# Designing a minibinder for an Activator of Hsp90 ATPase homologue domain

The target was an Activator of Hsp90 ATPase homologue 1/2-like C-terminal domain-containing protein from the Bacteroidota/Chlorobiota group.

Target sequence: MIQVIFYKPIDKTMQTVTHTLHVKASSATVFTKFVNELNEWWPKAYTWSQDTLAEIRIDAQKDGLCTEIGPYGFRCDWGRVTEITPYESLGLKWQISPKREPIPDPTKASDIRMSFEQEGEVTKISLEHYNFELHGEEGDNYCQMMASEYGWPYIFNCFKTYCES

Starting binder sequence: SLEEKQKELLEVIEKLKKYPSLAEEIYEAYIDVLENKELDSDKEKEKAVKILVKLAKSILKKSERQDELFEEFNPDYVKKNQ

Computed backbone of the complex, before any changes:
């Protein structure tokens, strides 16, 4: 058996994605755009509905659902708000499986925590995405994919562009 | 025709059964189209079903692409051929 082929050098179970972003706007503006204006900035290619997307939203209150609405009542809930402090922080369950299916039970899903810190004319956004082991044995690879240039870095670049355009 | 688009949709939904939550949501949207009183002609229903075919194909293509990328990120999972 060829062990090297079956064992990636990233033997540390990378179960947390961290990402930091600086946006030239106030924390009130940045937070509001992030939470209330997903339809304007979230990349459509990163949705089930894609070009047929009708709405993507976060219900901005504790236990609020994060939802995608497509045509004719197509609906998938992709998360749940676990904490929200206006202009300062947002916590979410990330209820999308490695196979891109909705996860009905939030206790079987990973967690996101975001902070928004105003530093003069700029807001520093910090993201942590953790508890990937709750997604099962594919959790480590899922975490790595979300940390890659195709994951959170790409999504937040869309957001930064939106805020600063 | 409506009948042709219905057949096309159901064929894509069949392929989507390996992602059962998504297949179920699309099928429910299809039933909602059939029962929608404001879509009261075959032409209007055909237009709606075309949109659902587009949705279903997009989901299938993306889900299959995601499976391929997941395997690329995890070369340690050899698929029975060793």
């Amino acid at each position: 058996m060829i062990q090297v082929i079956f064992y990636k050098p990233i033997d540390k179970t990378m179960q947390t994605v961290t990402h930091t972003l600086h946006v030239k706007a106030s924390s009130a503006t940045v937070f509001t755009k992030f939470v209330n204006e997903l339809n304007e900035w979230w990349p459509k290619a990163y949705t089930w509905s894609q070009d047929t997307l009708a709405e993507i939203r976060i219900d901005a209150q504790k236990d609020g659902l994060c939802t995608e609405i497509g045509p004719y009542g197509f609906r998938c809930d992709w998360g749940r708000v676990t904490e929200i402090t206006p202009y300062e922080s947002l916590g979410l369950k990330w209820q999308i499986s490695p196979k891109r299916e909705p996860i009905p039970d939030p206790t079987k899903a990973s967690d996101i925590r975001m902070s928004f810190e105003q530093e003069g004319e700029v807001t520093k956004i910090s993201l942590e995405h953790y508890n990937f082991e709750l997604h099962g044995e594919e959790g480590d690879n899922y975490c790595q994919m979300m940390a890659s240039e195709y994951g959170w870095p790409y999504i937040f670049n869309c957001f930064k562009t939106y805020c600063e355009s | 025709s409506l009948e042709e688009k219905q057949k096309e949709l159901l064929e894509v939904i069949e392929k989507l059964k390996k992602y059962p939550s998504l297949a179920e949501e699309i099928y429910e949207a299809y039933i909602d189209v059939l029962e929608n009183k404001e879509l009261d002609s075959d032409k209007e229903k055909e237009k709606a079903v075309k949109i659902l075919v587009k949705l279903a194909k997009s989901i299938l293509k993306k889900s299959e692409r995601q499976d391929e990328l997941f395997e690329e990120f995890n070369p340690d999972y050899v698929k029975k051929n060793q």

All structures and binding changes here were predicted by computation, not measured.

## The third helix and the binder's tail

Round 1 put tyrosine in place of the binder's Ile59, which lay against the target's Trp48 and Phe74, and arginine in place of Lys62, which hydrogen-bonded to the target's Ala45 backbone. Benchmarked against the parent sequence, the variant ranked far lower for predicted binding. Both residues found new hydrogen bonds, but Tyr59 left the target's Phe74 and the binder shifted, perhaps to accommodate the larger side chains.

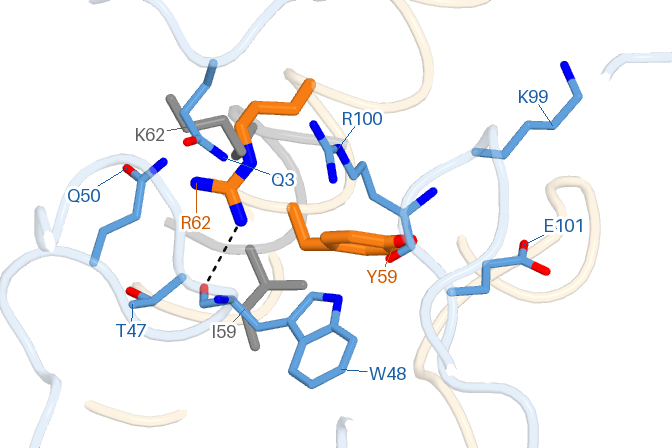
Tyrosine for Ile59 and arginine for Lys62 near the target's Trp48, Gln50 and Arg100, with old side chains gray, new ones orange and target residues blue. These views use one predicted model apiece and draw its polar contacts as dashes; the text follows the consensus of the predictions, so the two can differ.

Round 2 tried histidine in place of the binder's terminal Gln82, which had no lasting target contact. Binding was expected to stay about level with the parent sequence. Histidine found no partner either, and the parent was kept.

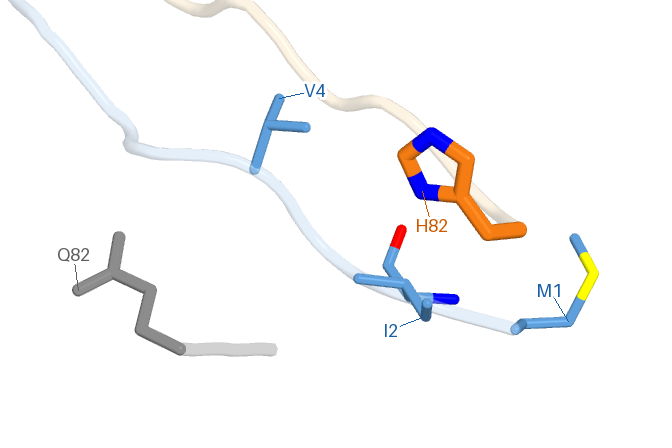
Histidine for Gln82, with the target's Met1, Ile2 and Val4 and the old binder superimposed on the new pose.

Round 3 put glycine in place of Asp76, a fourth-helix residue also free of the target. The variant was predicted to be a roughly equivalent binder and was not adopted. Glycine likewise stayed unengaged, suggesting this side chain mattered little.

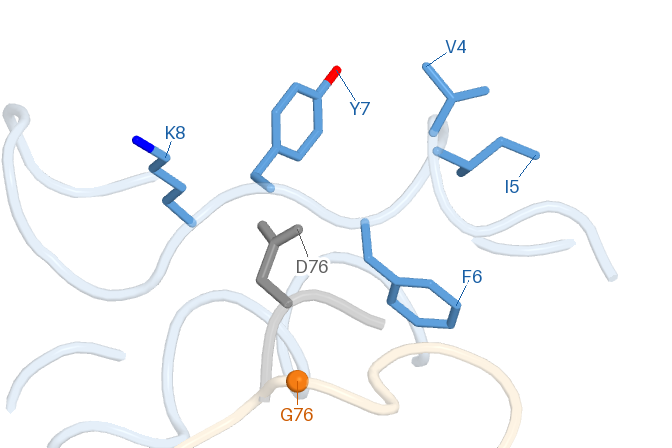
Glycine for Asp76, with the target's Ile5, Phe6 and Tyr7.

## Facing the target's Pro71, Tyr72 and Phe74

Round 4 tried valine in place of the third helix's Ile51, which rested on the target's Pro71 and Tyr72. Against the parent sequence, which was kept, it ranked about equally for predicted binding. Valine reached both rings, so the extra carbon seemed dispensable.

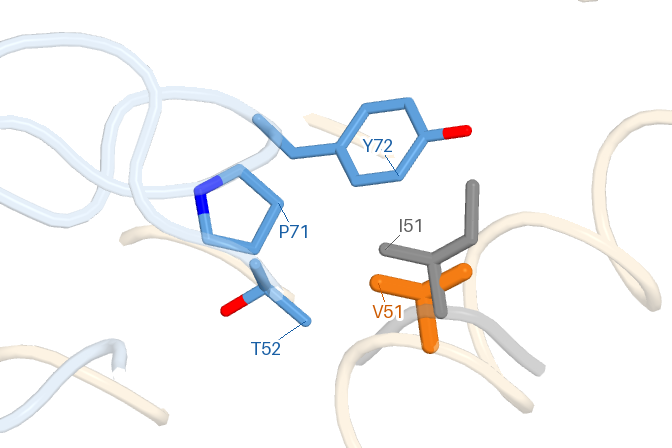
Valine for Ile51, with the target's Pro71 and Tyr72.

Round 5 put tryptophan in place of the binder's Leu55, which nestled among the target's Ser49, Pro71 and Phe74. Binding was expected to fall sharply. No reliable complex could be modelled; the bulky ring probably did not fit a space that suited leucine.

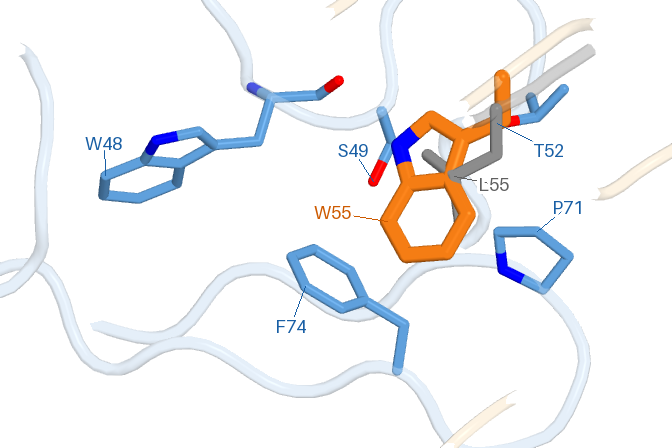
Tryptophan for Leu55, with the target's Ser49, Pro71 and Phe74.

Round 6 combined methionine in place of Ile51, beside the target's Pro71 and Tyr72, with glutamine in place of Ile59, beside its Trp48 and Phe74. The variant was predicted to be a much weaker binder. Its placement was uncertain. A polar amide may suit that aromatic surface poorly, though methionine could share the blame.

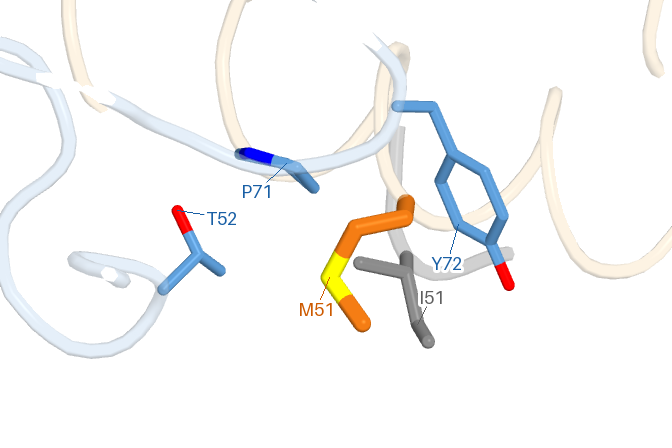
Methionine for Ile51, with the target's Thr52, Pro71 and Tyr72.

Round 7 put leucine in place of the second helix's Ala29, valine in place of Leu55 and threonine in place of Phe73. The first two had touched the target's Phe74, and the last its Met145 and Ser148. Predicted binding ranked far below the parent's. Again no trustworthy arrangement emerged. Shrinking two hydrophobic contact residues was a plausible cause, but none of the replacements was tested alone.

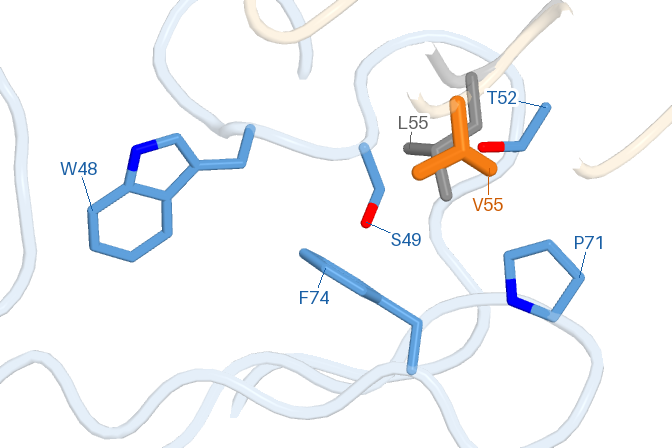
Valine for Leu55, with the target's Ser49, Pro71 and Phe74.

## The target's Met145 patch and the binder's second helix

Round 8 put phenylalanine in place of Gln66, which lay along the target's Arg100, and methionine in place of Leu69, which had no steady partner. Binding was expected to increase, and this became the parent sequence. Phe66 kept the contact, while Met69 grazed the target's Met145. An aromatic face can stack favorably against arginine, although either replacement could have supplied the gain.

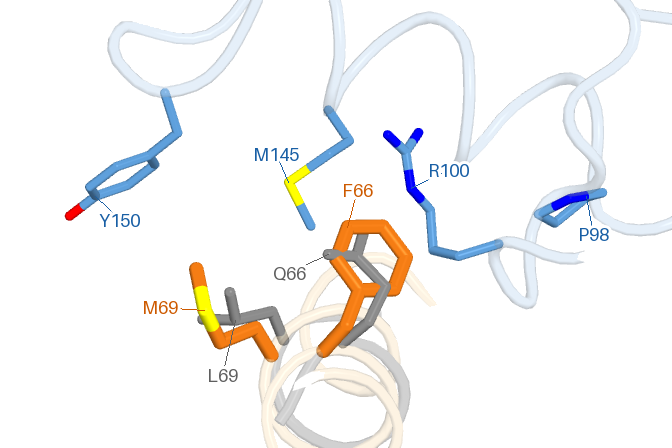
Phenylalanine for Gln66 and methionine for Leu69, with the target's Arg100 and Met145.

Round 9 tried aspartate in place of Glu25, against the target's Phe74, and valine in place of Asp67, which brushed its Lys99. Set against the new parent, the variant was predicted to bind far more weakly. Both contacts persisted, and Asp25 added the target's Cys76. Removing a negative charge near lysine may have hurt, as may the poorer helix-forming tendency of aspartate.

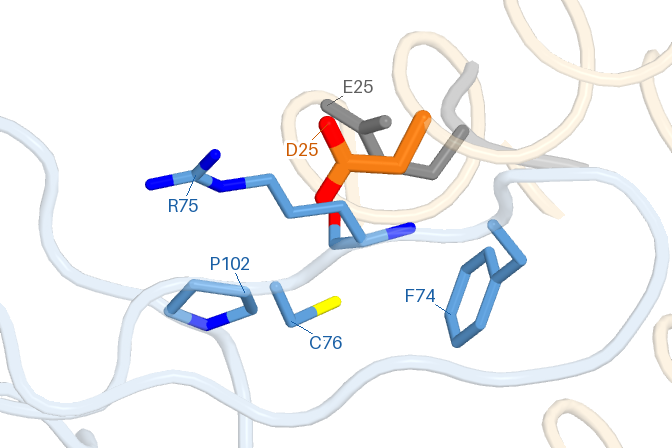
Aspartate for Glu25, with the target's Phe74, Arg75 and Cys76.

Round 10 put alanine in place of the binder's Val33, which touched the target's Tyr72. It ranked about equally for predicted binding, leaving the parent unchanged. Alanine still met the ring, so a methyl group apparently sufficed.

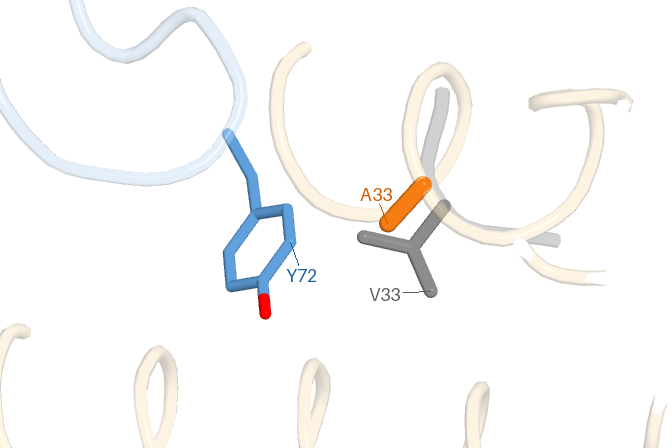
Alanine for Val33, with the target's Tyr72.

Round 11 tried methionine in place of Phe70, which spanned the target's Pro98, Glu138, Asn141, Tyr142 and Met145. Binding was expected to rise, and the replacement was carried forward. Met70 kept only Asn141, Tyr142 and Met145, but the binder's Phe66 now reached the target's Pro98, and Asp67 formed a salt bridge with its Lys99. The flexible chain may have let its neighbors settle closer.

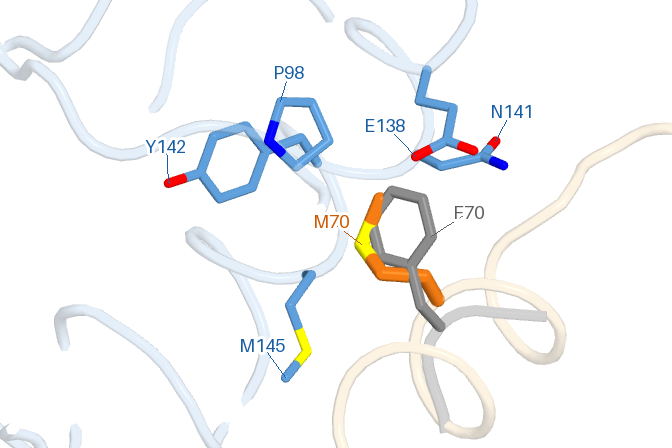
Methionine for Phe70, with the target's Pro98, Asn141, Tyr142 and Met145.

Round 12 put isoleucine in place of Met69, which by now rested on the target's Met145 and Tyr150. The variant was predicted to be a much weaker binder than its parent. Isoleucine lost Tyr150, and the binder's Asp67 lost its salt bridge. The shorter, branched chain probably lacked the necessary reach.

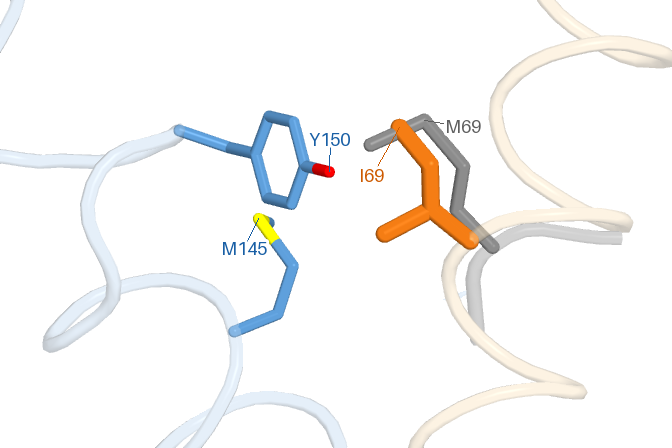
Isoleucine for Met69, with the target's Met145 and Tyr150.

## The target's loops around Tyr72, Arg100 and Tyr7

Round 13 combined valine in place of Ala48, against the target's Tyr72, with asparagine in place of Lys54, against its Thr52. The variant ranked lower for predicted binding. Asn54 lost its partner, and although Val48 still touched Tyr72, the binder's Val33 and Leu52 no longer did. The added bulk may have crowded them off, though the two effects could not be separated.

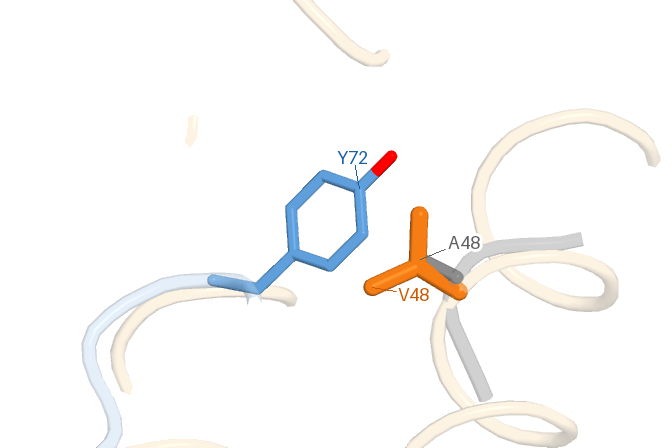
Valine for Ala48, with the target's Tyr72.

Round 14 put leucine in place of Ala29, glycine in place of Ser58 and asparagine in place of Ser63. These had respectively touched the target's Phe74, made a backbone hydrogen bond to its Gln50 and skimmed its Arg100. Binding was expected to increase, and all three entered the parent sequence. Leu29 spread across the target's Tyr72, Gly73 and Phe74, Gly58 kept the backbone bond, and Asn63 hydrogen-bonded to the target's Arg100 and Lys99 backbone. Wider hydrophobic cover and new polar bonds may both have helped. Leu29 was thus unlikely to explain round 7 by itself.

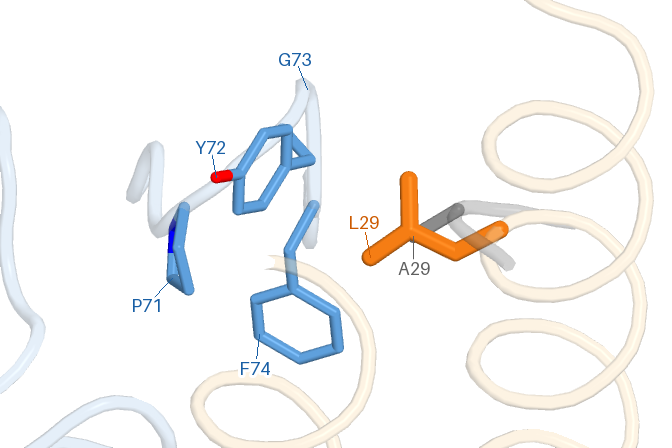
Leucine for Ala29, with the target's Tyr72, Gly73 and Phe74.

Round 15 tried phenylalanine in place of Leu39, tyrosine in place of Asn63 and aspartate in place of Pro75. Asn63 had held the target's Lys99 and Arg100, while the two loop residues only brushed its Tyr72 and Asn141. The variant was predicted to bind far more weakly. Both loop contacts vanished, Tyr63 kept only part of the hydrogen bonding, and the binder's Ser21 and Leu22 released the target's Glu101. A looser hold on that target loop was one likely cause.

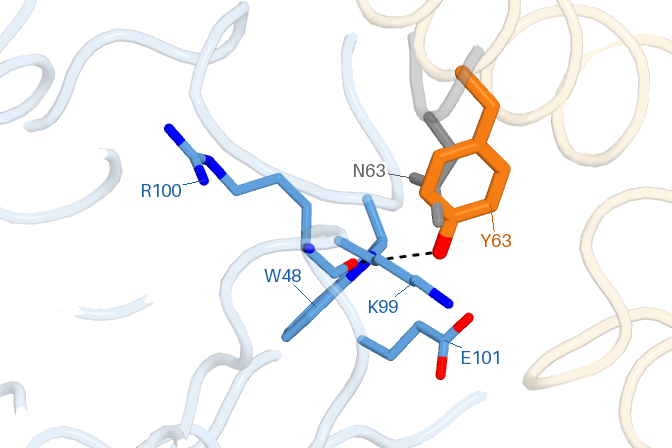
Tyrosine for Asn63, with the target's Lys99, Arg100 and Glu101.

Round 16 put leucine in place of the fourth helix's Val78, which leaned on the target's Tyr7. Predicted binding ranked about level with the parent, which was retained. Leucine only grazed the ring, suggesting a minor contact.

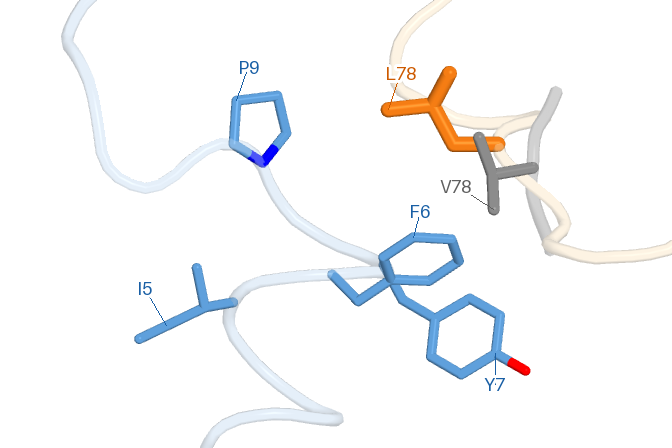
Leucine for Val78, with the target's Phe6, Tyr7 and Pro9.

Round 17 put methionine in place of Leu55 and tyrosine in place of Ile59, both touching the target's Phe74, and glutamine in place of Asn63, bonded to its Lys99 and Arg100. Binding was expected to drop steeply. Met55 kept leucine's partners, but Tyr59 left Phe74, as in round 1, and Gln63 lost the bonds to the target's backbone. The longer side chains may have upset a close fit.

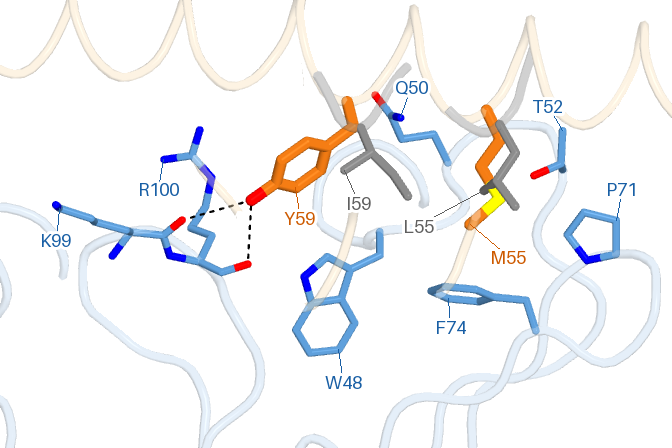
Methionine for Leu55 and tyrosine for Ile59, with the target's Trp48, Phe74 and Arg100.

## The whole interface

The best design came from round 14 and was predicted to bind far better than the start, with a confidently modelled interface. It carried Leu29, Gly58, Asn63, Phe66, Met69 and Met70.

Final sequence: SLEEKQKELLEVIEKLKKYPSLAEEIYELYIDVLENKELDSDKEKEKAVKILVKLAKGILKKNERFDEMMEEFNPDYVKKNQ

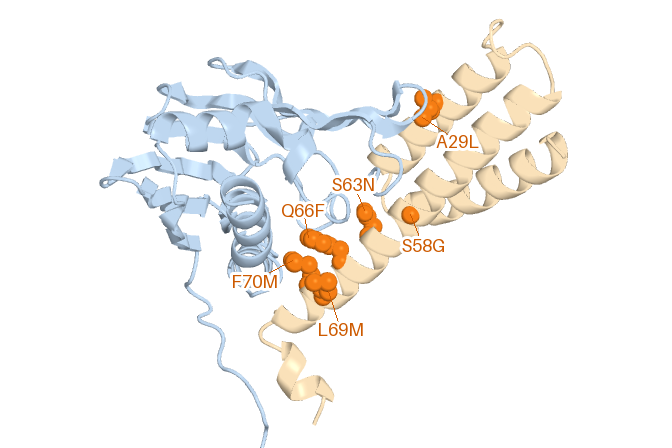
The final complex, with the target pale blue, the binder pale orange and side chains differing from the start as orange spheres.

The predictions favored aliphatic side chains over the target's Trp48, Pro71, Tyr72 and Phe74: the binder's Leu29, Leu55 and Ile59, with small Ala48 alongside. Along the target's Lys99 and Arg100, they favored a compact amide at binder position 63, an aromatic ring at 66 and an acid at 67. Around the target's Met145, they favored flexible methionines at 69 and 70, with Phe73 retained. Several of these preferences rested on combined replacements.

Smaller side chains were tolerated at binder positions 33 and 51, and the tail was indifferent to the changes tried. The clearest things to avoid were tryptophan at 55 and isoleucine at 69. Every variant that altered Leu55 or Ile59, or enlarged Asn63, was predicted to bind far worse, even when it gained hydrogen bonds.